Scientist: The target is a glycosyltransferase family 2 protein from Corallococcus carmarthensis: MSNPTPKRPRVSVVIPAFNVERYLGAALASALGQTVEDVEVVVVDDGSTDGTVAVARGQGDARVRVFENERNQGPARTRNVAIEQARGEWIAILDADDWWKQDRLERLLGNRPANDVP

The starting nanobody, numbered sequentially along its chain, is: QVQLVESGGGLVQAGGSLRLSCAASGFTDSISMTAWYRQAPGKEREWVAAITTSDGTTRYADSVKGRFTISRDNAKNTVYLQMNSLKPEDTAVYYCNVLILRPPGLFKRYWGQGTQVTVSA

Predicted structure:
Amino acid sequence: MSNPTPKRPRVSVVIPAFNVERYLGAALASALGQTVEDVEVVVVDDGSTDGTVAVARGQGDARVRVFENERNQGPARTRNVAIEQARGEWIAILDADDWWKQDRLERLLGNRPANDVP
Amino acid sequence: QVQLVESGGGLVQAGGSLRLSCAASGFTDSISMTAWYRQAPGKEREWVAAITTSDGTTRYADSVKGRFTISRDNAKNTVYLQMNSLKPEDTAVYYCNVLILRPPGLFKRYWGQGTQVTVSA
């Protein structure tokens, strides 16, 4: 590879979120704490009426990008909005009410064919 | 091996039309989504349009709705972007992008090399 491509995160962690103020903090922390460090986290809030947006915007980590739908559009469309905004070579989906062990992305990327990346 | 080849870019006057093509070859896995992105000089890359492989659902950025149409020819494994009523602000390098499903919860993104679209006043 003699010509570098534009810098992009290795992985975009996509988190569609709706009324998950009690869970989102743990989800975000687990995504940011991965052994794979070259990540961005893309949260799309689907019109929450609780403190979900405040939790997302209050994370304080520059790798977190937050987007808001004007109103609830459902989980599939919200996930697609996050994918549209994602910059990463790989896209990994994390449910806002779940969390990952710190080596989750490392294990997922290790199961791919060795020559899958140019 | 995975290859995407864009074509159809060029110079056109405002109000004109262009049709971009994205031909996919060498893939070993199913494509889940094909999308077009664009990047104007000095600006961040932005999403333009997408088509979902399973059901053909299309989506468009607000800035292009009613002017651009994305479509797929399954026999040729090619996705098109028909661009009508072009404006100078549509000037950008247009990139084709595909998402290929890996294990549940993970997608691999592949990019083409881009094709220049220039719209003169």

All structures and binding outcomes here are computed rather than measured.

The first step is Lys108Tyr with Arg109Phe, in the binder's CDR3. Lys108 packs against target Trp90 and salt-bridges Glu89, while Arg109 hydrogen-bonds to the target backbone at Ile83, Ala86, Gly88 and Glu89. Does the pair improve, impair or maintain binding?

Colleague: It likely impairs it severely. No reliable pose emerges, perhaps because the rings cannot replace those polar interactions.

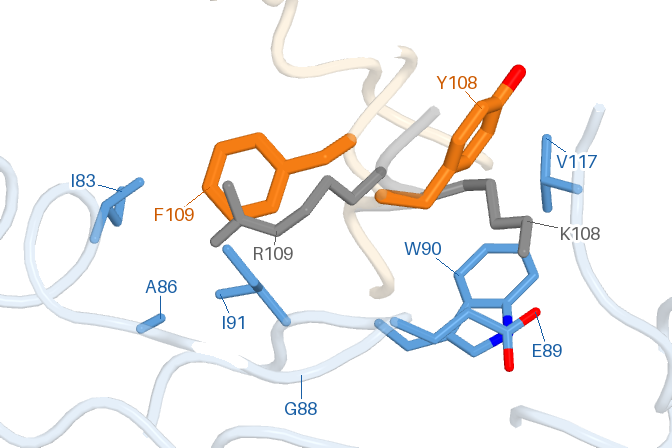
Lys108Tyr and Arg109Phe near target Gly88, Glu89 and Trp90, with old side chains gray, new ones orange and target residues blue. In every panel, a dashed line is a polar contact in that particular model; the discussion ignores those that don't recur across predictions.

Scientist: With Arg109Met alone changing that backbone-binding arginine, would the nanobody lose grip?

Colleague: Yes, its predicted grip loosens. Methionine keeps the main-chain bond to target Glu89 and packs against Ile91, but loses the other three bonds. Arginine probably suits this spot because it donates hydrogen bonds to carbonyls where the target's helix ends.

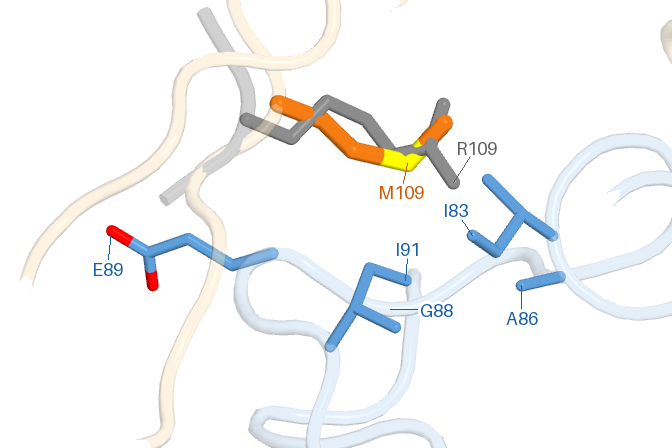
Arg109Met beside target Ile83, Ala86, Gly88, Glu89 and Ile91.

Scientist: So if I introduce Arg109Tyr at the same site, does binding go down?

Colleague: Yes, predicted binding drops sharply, with no dependable pose. A rigid ring with one hydroxyl seems unable to reproduce arginine's network.

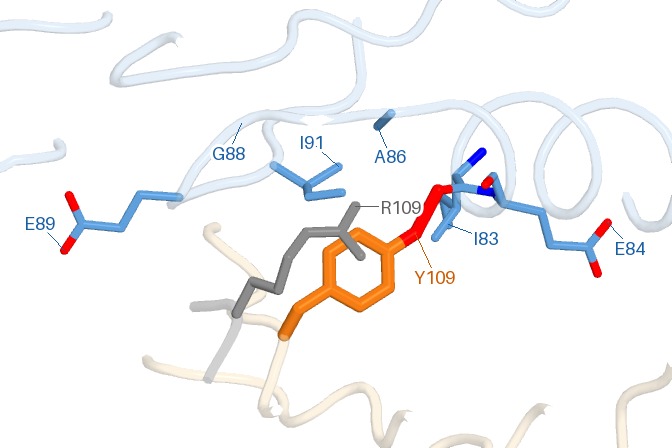
Arg109Tyr beside target Ile83, Ala86, Gly88 and Glu89.

Scientist: Take Met33Arg with Leu106Phe. Met33, in CDR1, grazes target Asn80, and CDR3's Leu106 rests on target Trp90, Ala92 and Leu108. Can this variant out-bind the parent?

Colleague: Yes, it is predicted to, and it becomes the parent. Arg33 packs against target Ile83 and salt-bridges Glu84. Phe106 keeps leucine's contacts and also reaches target Leu109. Charge pairing and fuller hydrophobic packing could both help, though this step cannot separate them.

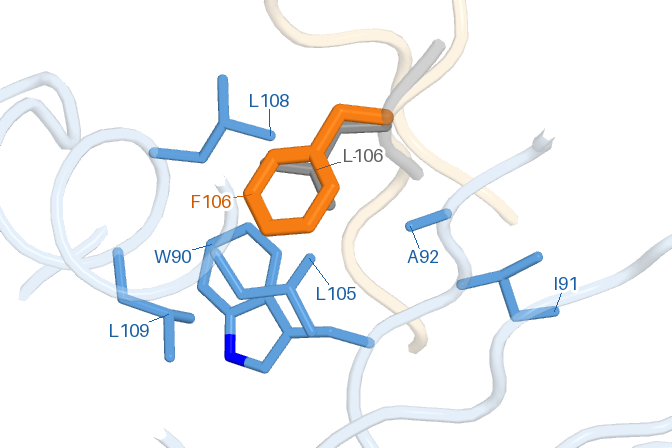
Leu106Phe among target Trp90, Ala92, Leu108 and Leu109.

Scientist: Binder Phe107 makes a main-chain bond to target Ile91 and leans on Ile93. What is your estimate for Phe107Tyr?

Colleague: It likely maintains binding, so the parent stays. Tyrosine preserves both contacts, and its hydroxyl apparently adds little.

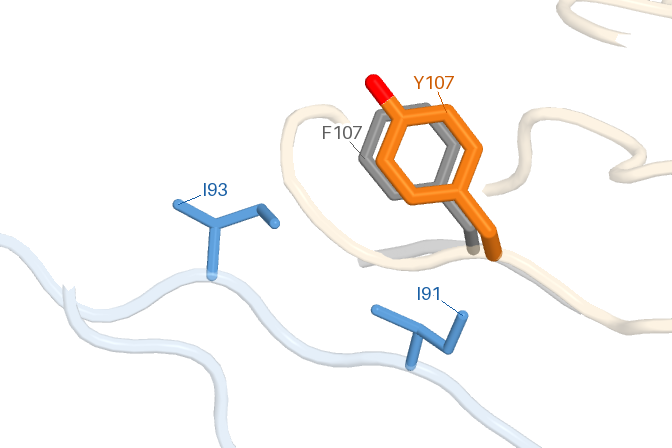
Phe107Tyr beside target Ile91 and Ile93.

Scientist: CDR3's Tyr110 hydrogen-bonds to target Asp116. Would a Tyr110Trp variant lose grip?

Colleague: No, its modelled grip stays about the same, and the parent is unchanged. Tryptophan lies against Asp116, which may offset the lost hydrogen bond.

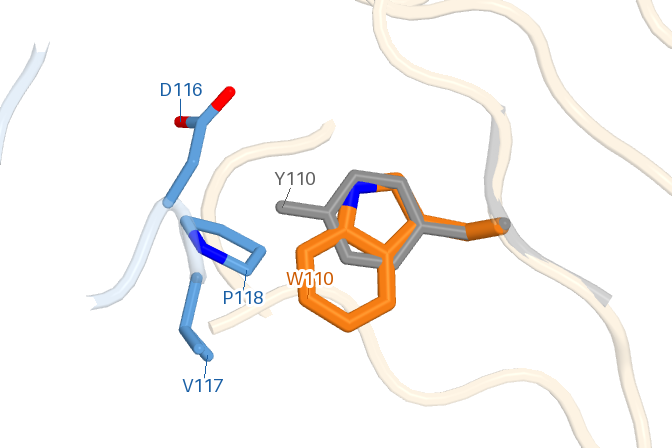
Tyr110Trp near target Asp116, Val117 and Pro118.

Scientist: CDR3's Leu99 packs against target Ile83 and Ile91, and Phe107 against Ile93. If I introduce Leu99Ala with Phe107Leu, does binding go down?

Colleague: Yes, it is expected to drop. Ala99 makes no lasting contact, while Leu107 keeps the main-chain bond but shifts its packing from target Ile93 to Ile91. The smaller pair probably leaves these isoleucines less well covered.

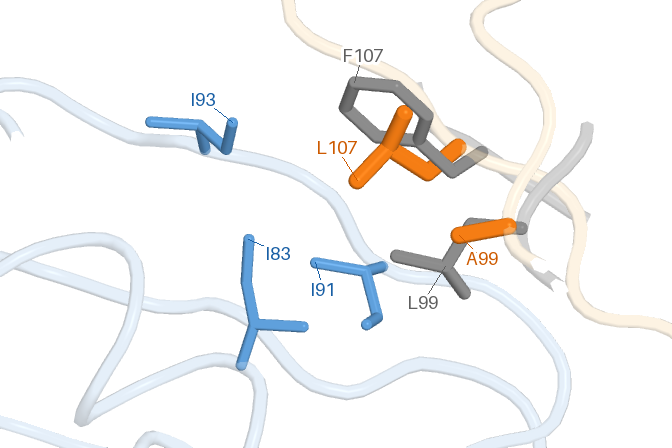
Leu99Ala and Phe107Leu near target Ile83, Ile91 and Ile93.

Scientist: Can Phe107Tyr with Lys108Tyr out-bind the parent? The old residues engage the target's Ile91 and Ile93, and its Glu89 and Trp90, respectively.

Colleague: No, it falls far short in the prediction. Tyr107 holds its contacts, and Tyr108 touches target Trp90 and Asp116 but abandons Glu89. Since Phe107Tyr alone is neutral, losing lysine and its salt bridge is the likely cause.

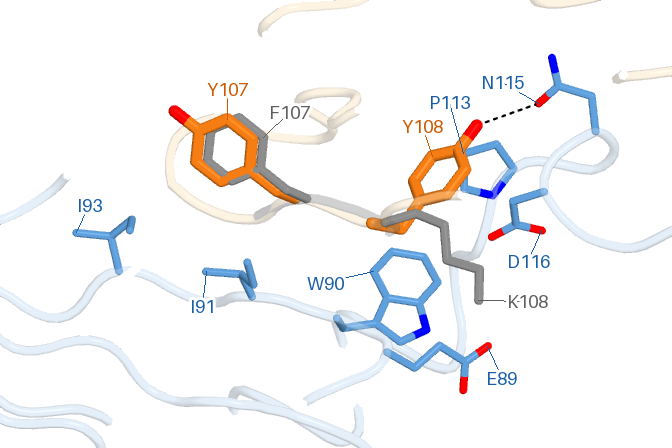
Phe107Tyr and Lys108Tyr near target Glu89, Trp90, Ile91, Ile93 and Asp116.

Scientist: Now estimate Ile100Leu with Phe106Leu. CDR3's Ile100 has no consistent target contact, and Phe106 covers target Trp90, Ala92, Leu108 and Leu109.

Colleague: They likely impair binding. Leu100 also stays clear of the target, while Leu106 no longer reaches target Leu109. Binder Glu44 also loses its salt bridge to target Arg87. This suggests the patch prefers phenylalanine, though Ile100Leu could contribute.

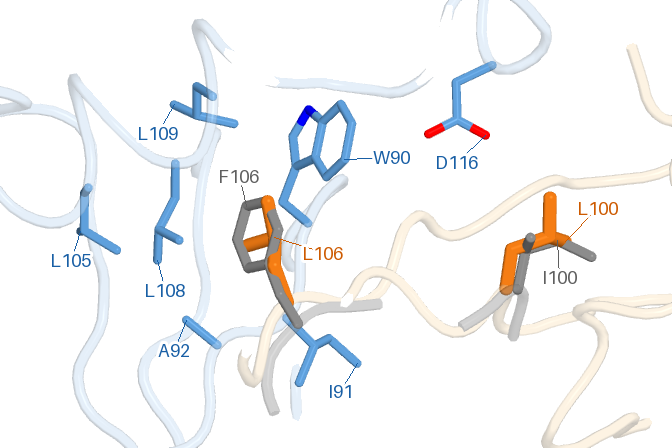
Ile100Leu and Phe106Leu with target Trp90, Ala92, Leu108 and Leu109.

Scientist: Would Leu99Ile with Tyr110Arg loosen the grip? Leu99 touches target Ile83 and Ile91, and Tyr110 bonds to target Asp116.

Colleague: Yes, the computed grip loosens. Ile99 retains only Ile83, and Arg110 forms no stable contact despite Asp116's opposite charge. Either loss could be responsible.

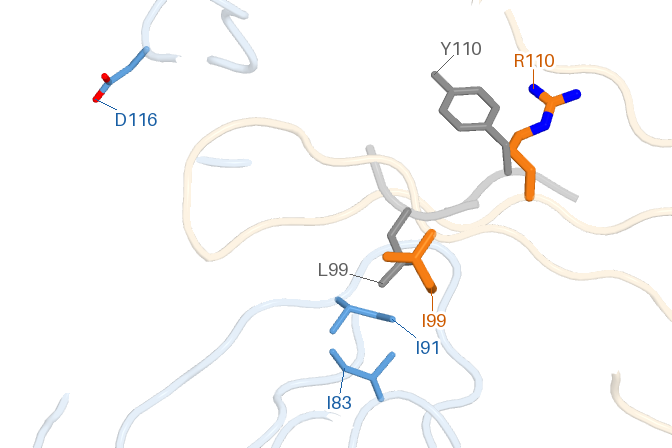
Leu99Ile and Tyr110Arg near target Ile83, Ile91 and Asp116.

Scientist: In this parent, Arg109 bonds to the target backbone at Ile83, Ala86 and Glu89. If I introduce Arg109Leu, does binding go down?

Colleague: Yes, it falls steeply in the model. Leucine keeps the main-chain bond to Glu89 and packs against target Ile91, which binder Leu99 stops touching. As with methionine, hydrophobic contact seems a poor trade for arginine's hydrogen bonds.

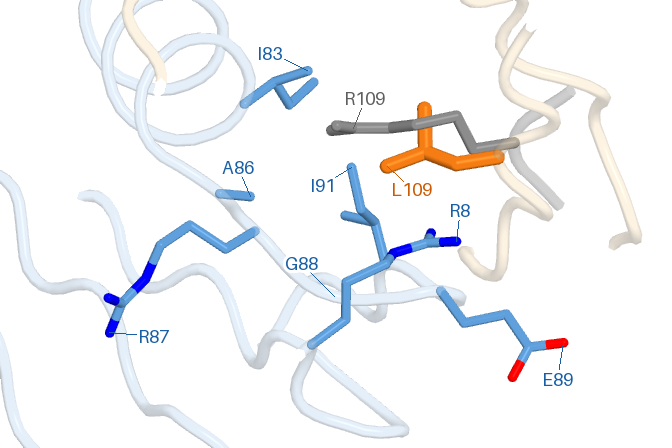
Arg109Leu beside target Ile83, Ala86, Glu89 and Ile91.

Scientist: Can Leu99Ile with Tyr110Asp beat the parent? Again, the old residues contact target Ile83, Ile91 and Asp116.

Colleague: No, its predicted binding is far weaker. Ile99 again misses Ile91, and Asp110 finds no lasting partner. This fares worse than the Arg110 version, plausibly because target Asp116 repels another negative charge.

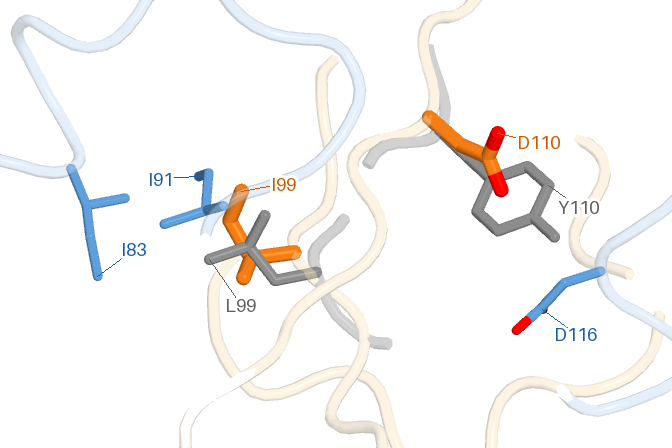
Leu99Ile and Tyr110Asp near target Ile83, Ile91 and Asp116.

Scientist: CDR2's Arg59 salt-bridges target Glu84 and sits close to target Arg77. Does Arg59Ser improve, impair or maintain binding?

Colleague: It likely maintains it, and the parent stays. Serine hydrogen-bonds to Glu84, which binder Arg33 still pairs with, so a second salt bridge may be dispensable.

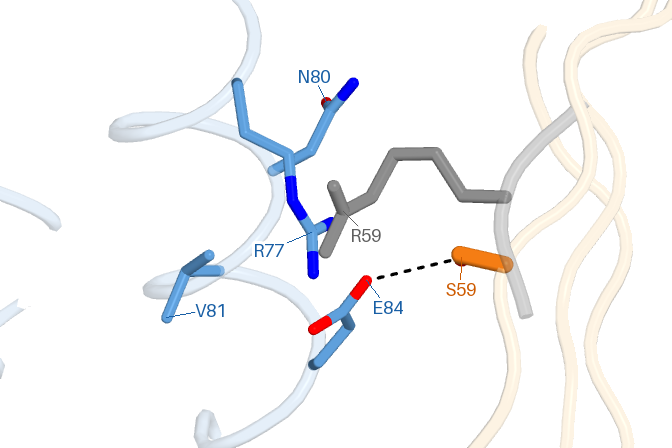
Arg59Ser near target Arg77, Asn80 and Glu84.

Scientist: CDR3's Pro103 rests against target Leu108. Would a Pro103Ala variant lose grip?

Colleague: No, its predicted grip tightens, making it the new parent. Alanine only brushes target Leu108. Binder Phe107 gains packing on target Ile91 as Leu99 loses it, and the salt bridge from binder Glu44 to target Arg87 disappears. These contacts don't explain the gain; perhaps the loop settles better without proline's constraint.

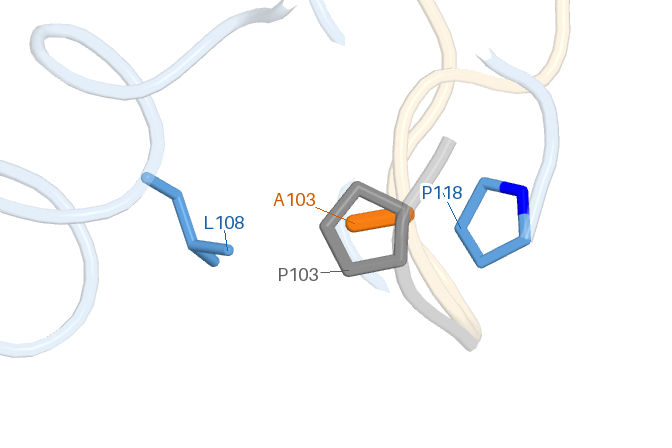
Pro103Ala near target Leu108 and Pro118.

Scientist: CDR3's Gly105 makes a main-chain bond to target Ile93. If I introduce Gly105Leu, does binding go down?

Colleague: No, it holds steady in the prediction, so the parent stands. Leucine keeps that bond and adds packing on Ile93, suggesting the backbone matters more here than the side chain.

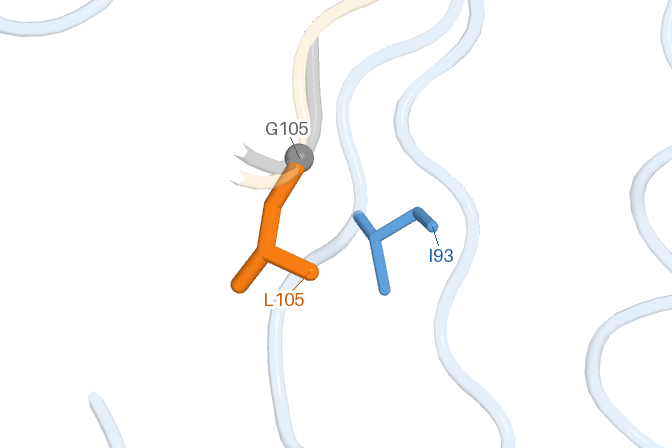
Gly105Leu beside target Ile93.

Scientist: Can Leu101Tyr with Gly105Leu out-bind the parent? CDR3's Leu101 has no regular target contact, and Gly105 bonds to target Ile93.

Colleague: No, the predictions roughly tie, and neither replacement is kept. Tyr101 finds no partner either. Leu105 again bonds to and packs against Ile93, but binder Phe107 loses its packing on target Ile91 and Ile93, possibly cancelling any benefit.

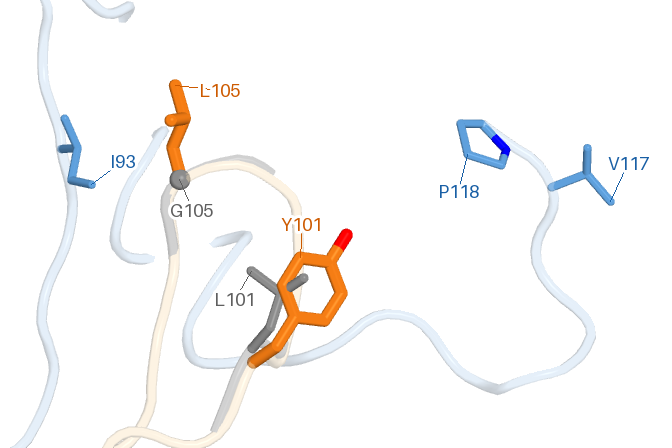
Leu101Tyr and Gly105Leu near target Ile93, Val117 and Pro118.

Scientist: Which design is best overall?

Colleague: The one carrying Met33Arg, Pro103Ala and Leu106Phe, predicted to bind far better than the start: QVQLVESGGGLVQAGGSLRLSCAASGFTDSISRTAWYRQAPGKEREWVAAITTSDGTTRYADSVKGRFTISRDNAKNTVYLQMNSLKPEDTAVYYCNVLILRAPGFFKRYWGQGTQVTVSA

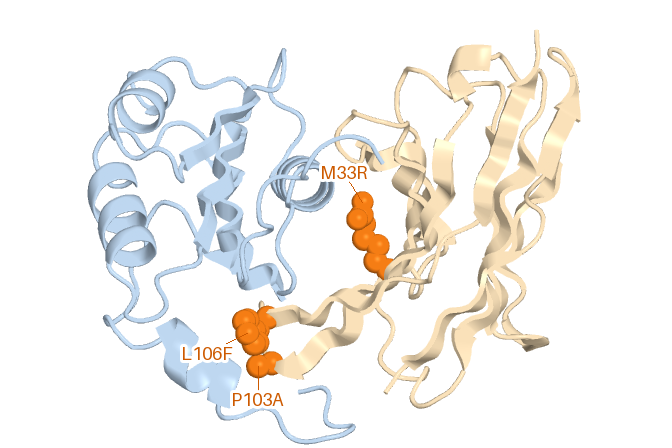
The final complex, with the target pale blue, the binder pale orange and side chains that differ from the start as orange spheres.

Scientist: What does this target want from a binder?

Colleague: The predictions favor a CDR3 that runs along the target from Glu89 to Ile93, making main-chain bonds through binder positions 105, 107 and 109. They favor arginine at 109 for the target's backbone carbonyls, and lysine at 108 for its Glu89 and Trp90. Phenylalanine at binder 106 suits the hydrophobic patch of target Trp90, Ala92, Leu108 and Leu109. Phenylalanine or tyrosine at 107 and leucine at 99 cover the target's isoleucines.

They also favor alanine over proline at binder 103 and an aromatic at 110. Arginine at 33 complements target Glu84, though its own contribution is never isolated. Binder positions 59, 101 and 105 tolerate the replacements tried.

The predictions argue against swapping binder Lys108 or Arg109 for aromatic or hydrophobic residues, shrinking the hydrophobic side chains at 99, 106 and 107, and placing an acid at 110 near target Asp116.